The target is a bacterial DUF433 domain-containing protein: MIDWSTCPAVERDPARVSGAWLFCGTRVPVAALFENLEDDASVHQFVEWFPGVTMEQARTVLEQSARSALAVA

The starting antibody Fv, numbered sequentially along each chain, is: VH: QVQLVQSGAEVKKPGASVKVSCKGSGYSFEFYAMHWVRQAPGQRLEWIGEILIFFRIPKYNQKFKGRVTLTVDISASTAYMELSSLRSEDTAVYYCARQAIASRYRSFRIWGQGTLVTVSS VL: DVVMTQSPLSLPVTPGEPASISCRSSQSLLNSDGNTLLNWYLQKPGQSPQLLIYGVSNRASGVPDRFSGSGSGTDFTLKISRVEAEDVGVYYCMQSLQLPYTFGQGTKVEIK

A model of the two together, with the target as the first chain:
């Protein structure tokens, strides 16, 4: 399970989008990025479609996921 | 589990309208395009249109211009296709299909179960 | 509209034998980003279509490796290396390069 509370690019508010983890300053769930990537989306096209999300935020989320994968032990 | 569940079969008379619903579950509904595709008996699949859910921007196959309306209710995670001025040749199974908005290949990965619309006098 | 033409339209096969389906488009399906926007769907009897191959040659999740796609420009091929009974159904190619998106006529694969 990824600990998003340590990720600076995301935020959470129980009153917003059912408490989902969102890219800071947006209503775009972090889950939407990964769901689109599973359907062969590119990160660049995702950010172009949802311009409130920046490439820097997307990169930070991807780095967090990679860190979590390496910490599985 | 990701799925699209469509409304039940409809029987209509010529000149009427039909509204088919497609409820998405198990995913972030508004960050996808919803496509509508139909299949008349013995015929190929035919694309009707799409709606970019987040933006509420529909695009239509010009063949159906003026008769089809695509809408969404994001709070209900439901897309709708309304086809008006029905004719017997509109008898078909109508499918919804999901596409990731950012998809490089614009493939339809998840499909609804289909809704049979029968138009008969 | 981009016209998609499949051949054959009917393909009876013996289980264990290979099968090959051709799809031709009326114009190149190569996008400006270098991707070719040709997808294949299988509609098994009584079911909705399901994605089989995307971007010419990429197998969708859960699709066995006996399915392969190839081609470029305007000429594309779907191959089944060893047909199994569960492979029966109608196979459609679809172009997603430009609106309206269009499908081939379908190729009905059945066991003889």
């Amino acid at each position: 399970m990824i600990d998003w509370s340590t990720c600076p690019a995301v935020e959470r508010d129980p009153a917003r989008v059912s408490g989902a983890w969102l890219f800071c300053g947006t209503r775009v769930p972090v889950a939407a990025l990964f769901e689109n990537l599973e359907d062969d989306a590119s990160v660049h096209q995702f950010v172009e479609w949802f311009p409130g999300v920046t490439m820097e935020q997307a990169r930070t989320v991807l780095e967090q996921s990679a860190r979590s994968a390496l910490a599985v032990a | 589990q990701v799925q699209l569940v469509q409304s039940g079969a409809e029987v209509k008379k010529p000149g009427a309208s039909v509204k088919v619903s497609c409820k998405g579950s198990g995913y972030s509904f508004e960050f996808y395009a919803m496509h509508w595709v139909r299949q008349a008996p013995g015929q190929r699949l035919e694309w009707i249109g799409e709606i970019l859910i987040f933006f509420r921007i529909p695009k239509y196959n010009q063949k159906f211009k003026g008769r089809v309306t695509l809408t969404v209710d994001i709070s209900a995670s439901t897309a709708y296709m309304e086809l008006s001025s029905l004719r017997s040749e509109d008898t078909a199974v109508y499918y919804c299909a999901r596409q990731a908005i950012a998809s490089r290949y614009r493939s339809f990965r998840i499909w609804g179960q289909g809704t049979l619309v029968t138009v008969s006098s | 509209d981009v016209v998609m033409t499949q051949s054959p339209l009917s393909l009876p096969v013996t289980p264990g034998e290979p099968a090959s389906i051709s799809c031709r488009s009326s114009q190149s399906l190569l996008n400006s980003d270098g991707n070719t926007l040709l997808n294949w769907y299988l509609q098994k009897p009584g079911q909705s279509p399901q994605l089989l191959i995307y971007g010419v040659s990429n197998r969708a999740s859960g699709v066995p490796d006996r399915f392969s796609g190839s081609g470029s420009g305007t000429d594309f091929t779907l191959k089944i290396s060893r047909v199994e009974a569960e492979d029966v159904g109608v196979y459609y190619c679809m172009q997603s390069l430009q609106l309206p998106y269009t499908f081939g006529q379908g190729t009905k694969v059945e066991i003889k």

Every structure and binding outcome here is computed rather than measured.

The first step changes heavy tyrosine 32 to asparagine in CDR-H1 and heavy isoleucine 101 to leucine in CDR-H3, and the variant shows poorer predicted binding. Neither it nor the starting design is placed reliably on the target, so contacts cannot explain the loss. The starting design remains the parent sequence.

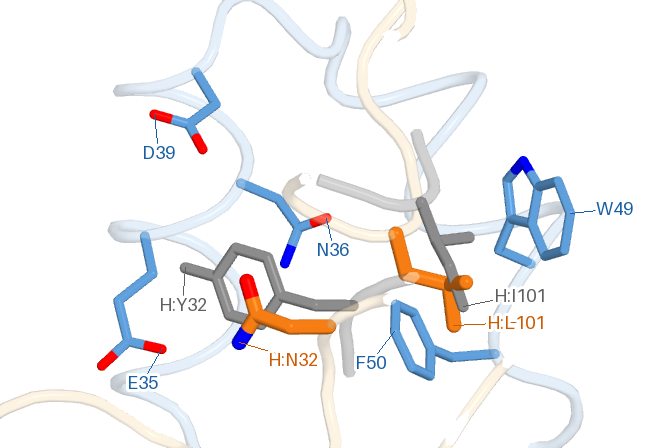
Heavy isoleucine 101 to leucine and tyrosine 32 to asparagine, with old side chains gray, new ones orange, and target Glu35, Asn36, Asp39, Trp49 and Phe50 blue. Dashes in these pictures mark polar contacts in a single prediction; the text goes by what most predictions agree on, which may be fewer bonds.

With heavy serine 28 to threonine in place in CDR-H1, the target is predicted to be engaged about as well as by the parent sequence. The pose stays uncertain, and the substitution is not kept.

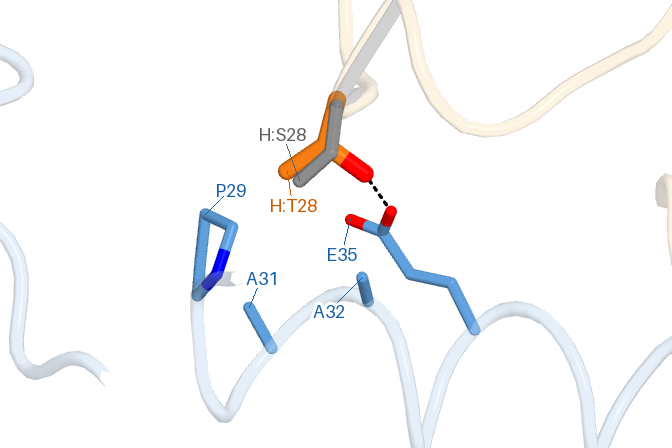
Heavy serine 28 to threonine, with target Pro29, Ala31, Ala32 and Glu35.

Should heavy serine 28 to arginine be combined with heavy arginine 109 to lysine in CDR-H3, recognition is expected to deteriorate. There are no dependable contacts to interpret, and both are dropped.

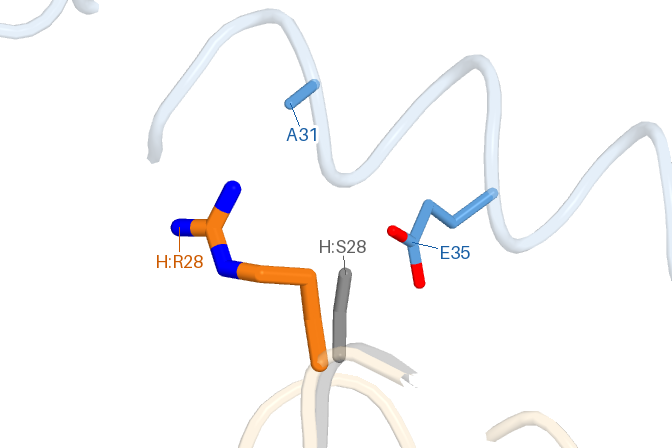
Heavy serine 28 to arginine near target Ala31 and Glu35, with the old binder laid onto the new pose.

The heavy serine 103 to glycine variant behaves in the model as a compromised binder. Glycine may loosen CDR-H3, though no trustworthy pose supports that reading. Serine stays.

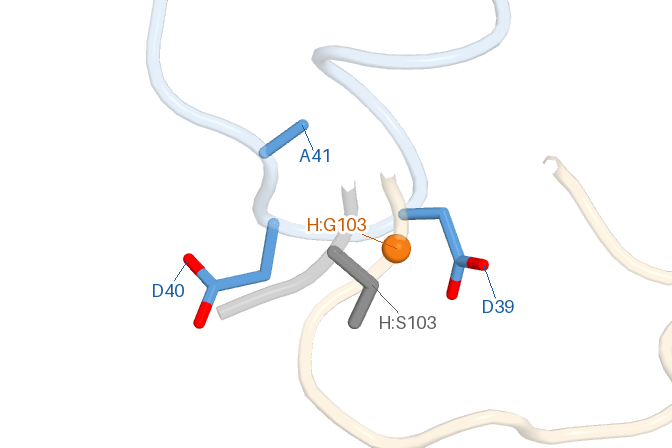
Heavy serine 103 to glycine, with target Asp39, Asp40 and Ala41.

Per the model, heavy phenylalanine 54 to proline, in CDR-H2, probably boosts affinity. The complex now has a well-defined pose, with the proline resting against target Phe50. Its ring may stiffen the loop while offering a compact nonpolar surface to the aromatic side chain. This variant becomes the parent sequence.

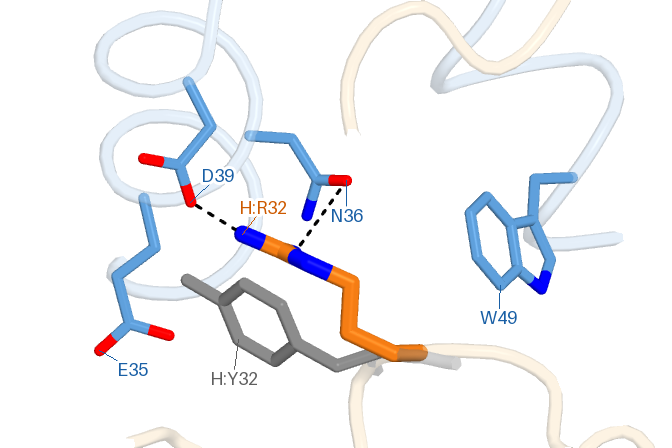
Heavy tyrosine 32 to arginine, with target Glu35, Asn36, Asp39 and Trp49.

Correction of order: one further step precedes the proline substitution. Made on the starting design, heavy tyrosine 32 to arginine with heavy arginine 109 to histidine lowers predicted affinity, gives no reliable pose to explain why, and is discarded.

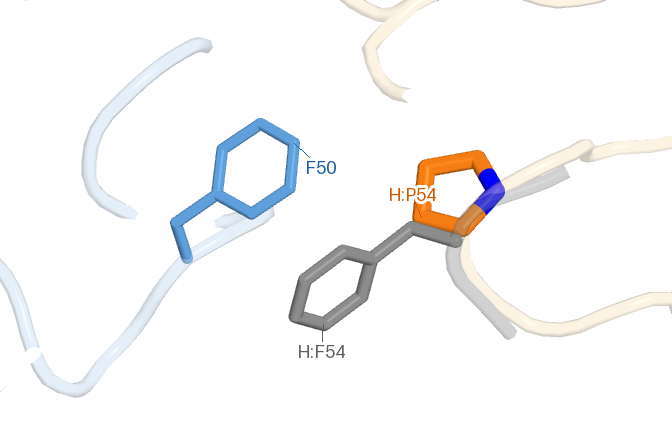
Heavy phenylalanine 54 to proline, with target Phe50.

Made on the parent sequence carrying heavy Pro54, the heavy serine 103 to glycine variant shows poorer predicted binding. The serine only grazes target Asp39, Asp40, Ala41 and Gln45, yet without it the pose becomes uncertain. Added loop flexibility is again a plausible cause, and serine is retained.

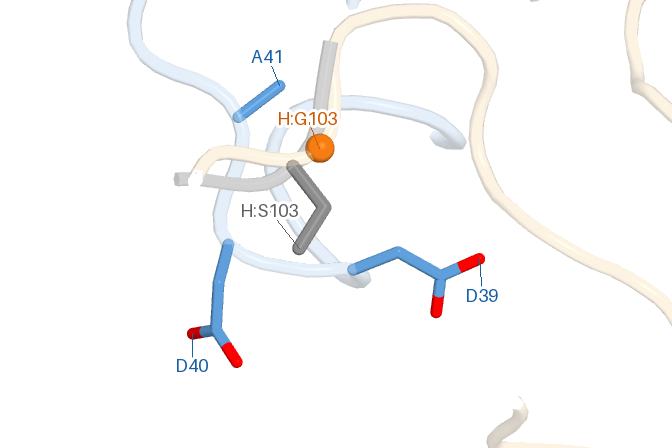
Heavy serine 103 to glycine, beside target Asp39, Asp40 and Ala41.

With heavy tyrosine 32 to asparagine and heavy arginine 104 to leucine in place, modelled engagement is better than with the parent sequence. Heavy Tyr32 brushes target Glu35, Asn36 and Asp39, whereas the asparagine has no stable contact at this stage. In CDR-H3, the leucine keeps the arginine's backbone-to-backbone hydrogen bond with target Asp40, adds another backbone hydrogen bond to it, and lies against target Gln45 instead of Ser42. Heavy Tyr105 also gains a backbone hydrogen bond to target Asp40. The loop may be better seated, but neither substitution can be credited alone. Both are carried forward.

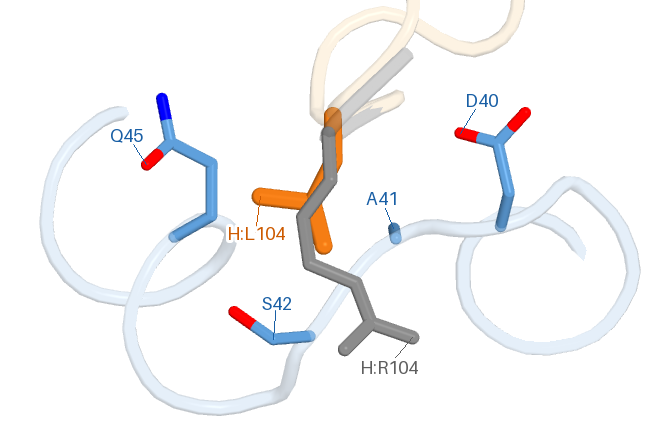
Heavy arginine 104 to leucine, with target Asp40, Ala41, Ser42 and Gln45.

Should heavy serine 28 to threonine and heavy isoleucine 101 to phenylalanine be made, predicted recognition deteriorates sharply. In the parent sequence, heavy Ser28 hydrogen-bonds to target Glu35, while heavy Ile101 nestles against target Trp49 and Phe50 and has backbone hydrogen bonds to target Asn36 and Trp49. The variant has no reliable pose. Since threonine alone is roughly neutral earlier, crowding by the phenyl ring is the likelier cause. The pair is rejected.

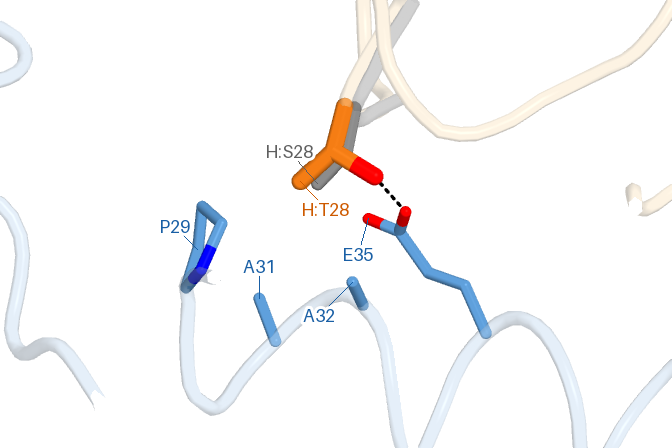
Heavy serine 28 to threonine, beside target Pro29, Ala31, Ala32 and Glu35.

The heavy serine 103 to tyrosine variant behaves in the model as a severely compromised binder. The serine hydrogen-bonds to target Asp40, and with tyrosine the antibody can no longer be placed with confidence. A large ring probably cannot fit where the small hydroxyl sits, so serine stays.

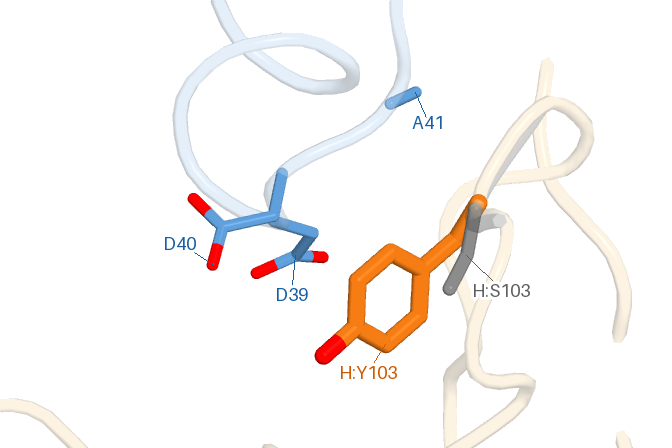
Heavy serine 103 to tyrosine, with target Asp39, Asp40 and Ala41.

Per the model, heavy glutamine 99 to threonine, in CDR-H3, probably raises affinity. The glutamine has no lasting target contact and the threonine only skims target Asp39, so the effect seems indirect, perhaps through a shift of CDR-H1. There, heavy Glu30 gains a salt bridge with target Arg27. Heavy Phe31 moves onto target Val17 and Arg27, giving up its packing with target Val28 and Ala32 and a backbone hydrogen bond to target Asn36. The threonine joins the parent sequence.

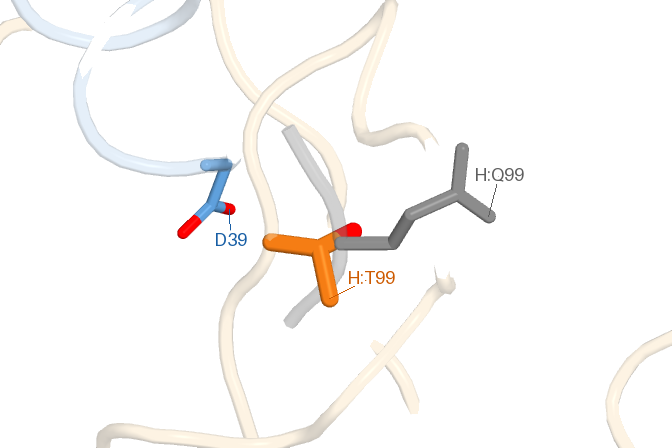
Heavy glutamine 99 to threonine, with target Asp39.

The heavy arginine 98 to asparagine variant shows far poorer predicted binding. At the base of CDR-H3, the arginine makes only glancing contact with target Glu35 and Asp39, but the pose becomes uncertain without it. It may complement this acidic patch or support the loop's shape, and it is retained.

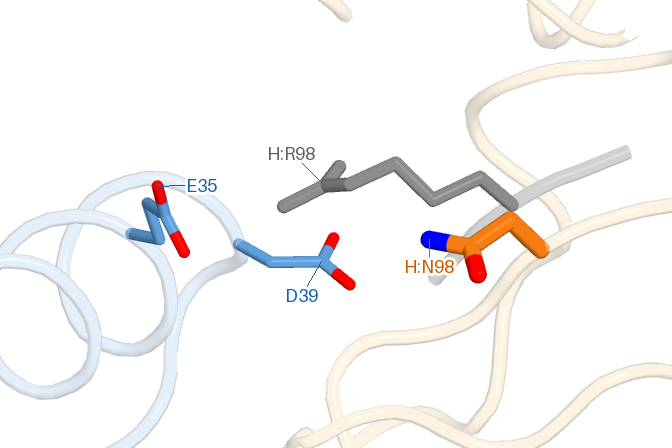
Heavy arginine 98 to asparagine, with target Glu35 and Asp39.

With heavy serine 28 to asparagine and heavy leucine 104 to asparagine in place, predicted engagement is much worse than with the parent sequence. Heavy Asn28 keeps only the backbone hydrogen bond of the serine's two bonds to target Glu35. Heavy Asn104 still leans on target Asp40 and adds a hydrogen bond to target Gln45, but lacks the leucine's backbone pairing, by now with target Asp39. Heavy Phe31 also loses target Val17, and heavy Pro54 loses target Phe50, suggesting a disturbance across the interface. Neither substitution is kept.

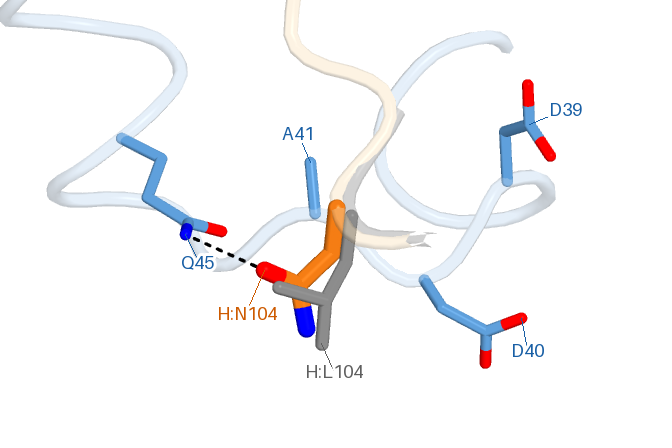
Heavy leucine 104 to asparagine, with target Asp39, Asp40, Ala41 and Gln45.

Should heavy serine 28 to threonine be paired with light tyrosine 54 to asparagine, in the framework, recognition is expected to improve. Threonine preserves both hydrogen bonds to target Glu35 and adds packing against target Pro29 and Glu35, plausibly through its extra methyl group. Light Asn54 replaces the tyrosine's packing against target Asp40 with a hydrogen bond, which suits a carboxylate, and heavy Ser103 gains one to target Asp39. The step does not separate the two contributions, and both are carried forward.

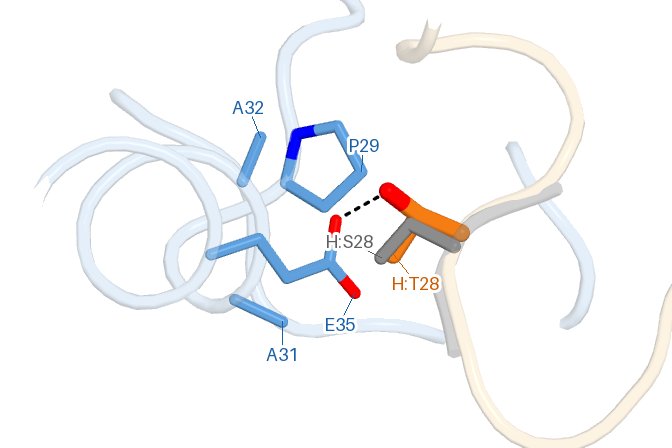
Heavy serine 28 to threonine, near target Pro29, Ala31, Ala32 and Glu35.

The variant with heavy glutamate 30 to aspartate and heavy serine 107 to asparagine behaves in the model as a weaker binder. Aspartate loses the salt bridge with target Arg27, presumably for lack of reach, and the asparagine in CDR-H3 loses the serine's faint contact with target Asp39. Hydrogen bonds from heavy Ser103 to target Asp39 and light Asn54 to target Asp40 also disappear. New packing of heavy Thr28 against target Ala31 and heavy Phe31 against target Val28 apparently fails to compensate, and the parent sequence stands.

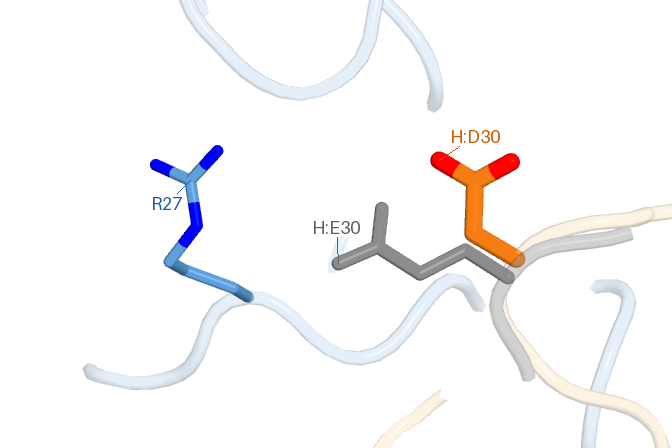
Heavy glutamate 30 to aspartate, with target Arg27.

The best design carries heavy Thr28, Asn32, Pro54, Thr99 and Leu104 with light Asn54. It has a confidently modelled interface and far better predicted binding than the start: VH: QVQLVQSGAEVKKPGASVKVSCKGSGYTFEFNAMHWVRQAPGQRLEWIGEILIPFRIPKYNQKFKGRVTLTVDISASTAYMELSSLRSEDTAVYYCARTAIASLYRSFRIWGQGTLVTVSS VL: DVVMTQSPLSLPVTPGEPASISCRSSQSLLNSDGNTLLNWYLQKPGQSPQLLINGVSNRASGVPDRFSGSGSGTDFTLKISRVEAEDVGVYYCMQSLQLPYTFGQGTKVEIK

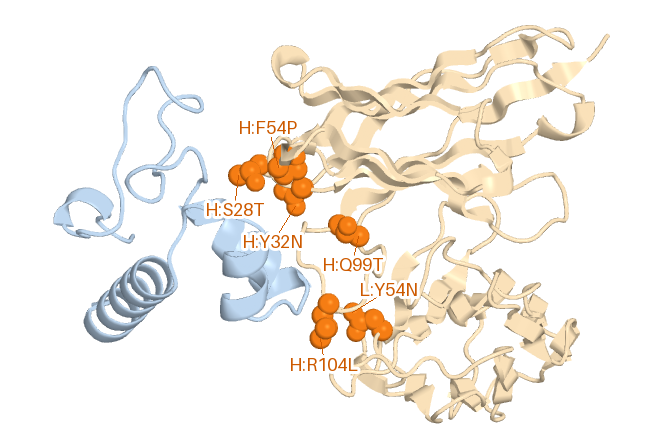
The final complex, with the target pale blue, the binder pale orange and side chains that differ from the start as orange spheres.

The predictions favor a binder that meets three parts of this target. Acidic Glu35, Asp39 and Asp40 take hydrogen bonds from compact polar side chains at heavy Thr28, Asn32 and Ser103 and light Asn54. Heavy Arg109 forms salt bridges with both aspartates, heavy Arg98 is best retained, and backbone hydrogen bonds tie heavy Ala100, Ile101, Ala102 and Leu104 to target Asn36 or Asp39. Aromatic Trp49 and Phe50 on the target suit nonpolar partners, supplied by heavy Leu52, Pro54, Phe55 and Ile101. The patch around target Arg27 suits the reach of heavy Glu30 and the ring of heavy Phe31.

The predictions disfavor glycine or tyrosine at heavy 103 and asparagine at heavy 98. On the weaker evidence of paired substitutions, they also argue against phenylalanine at heavy 101, aspartate at heavy 30 and asparagine at heavy 28 or 104.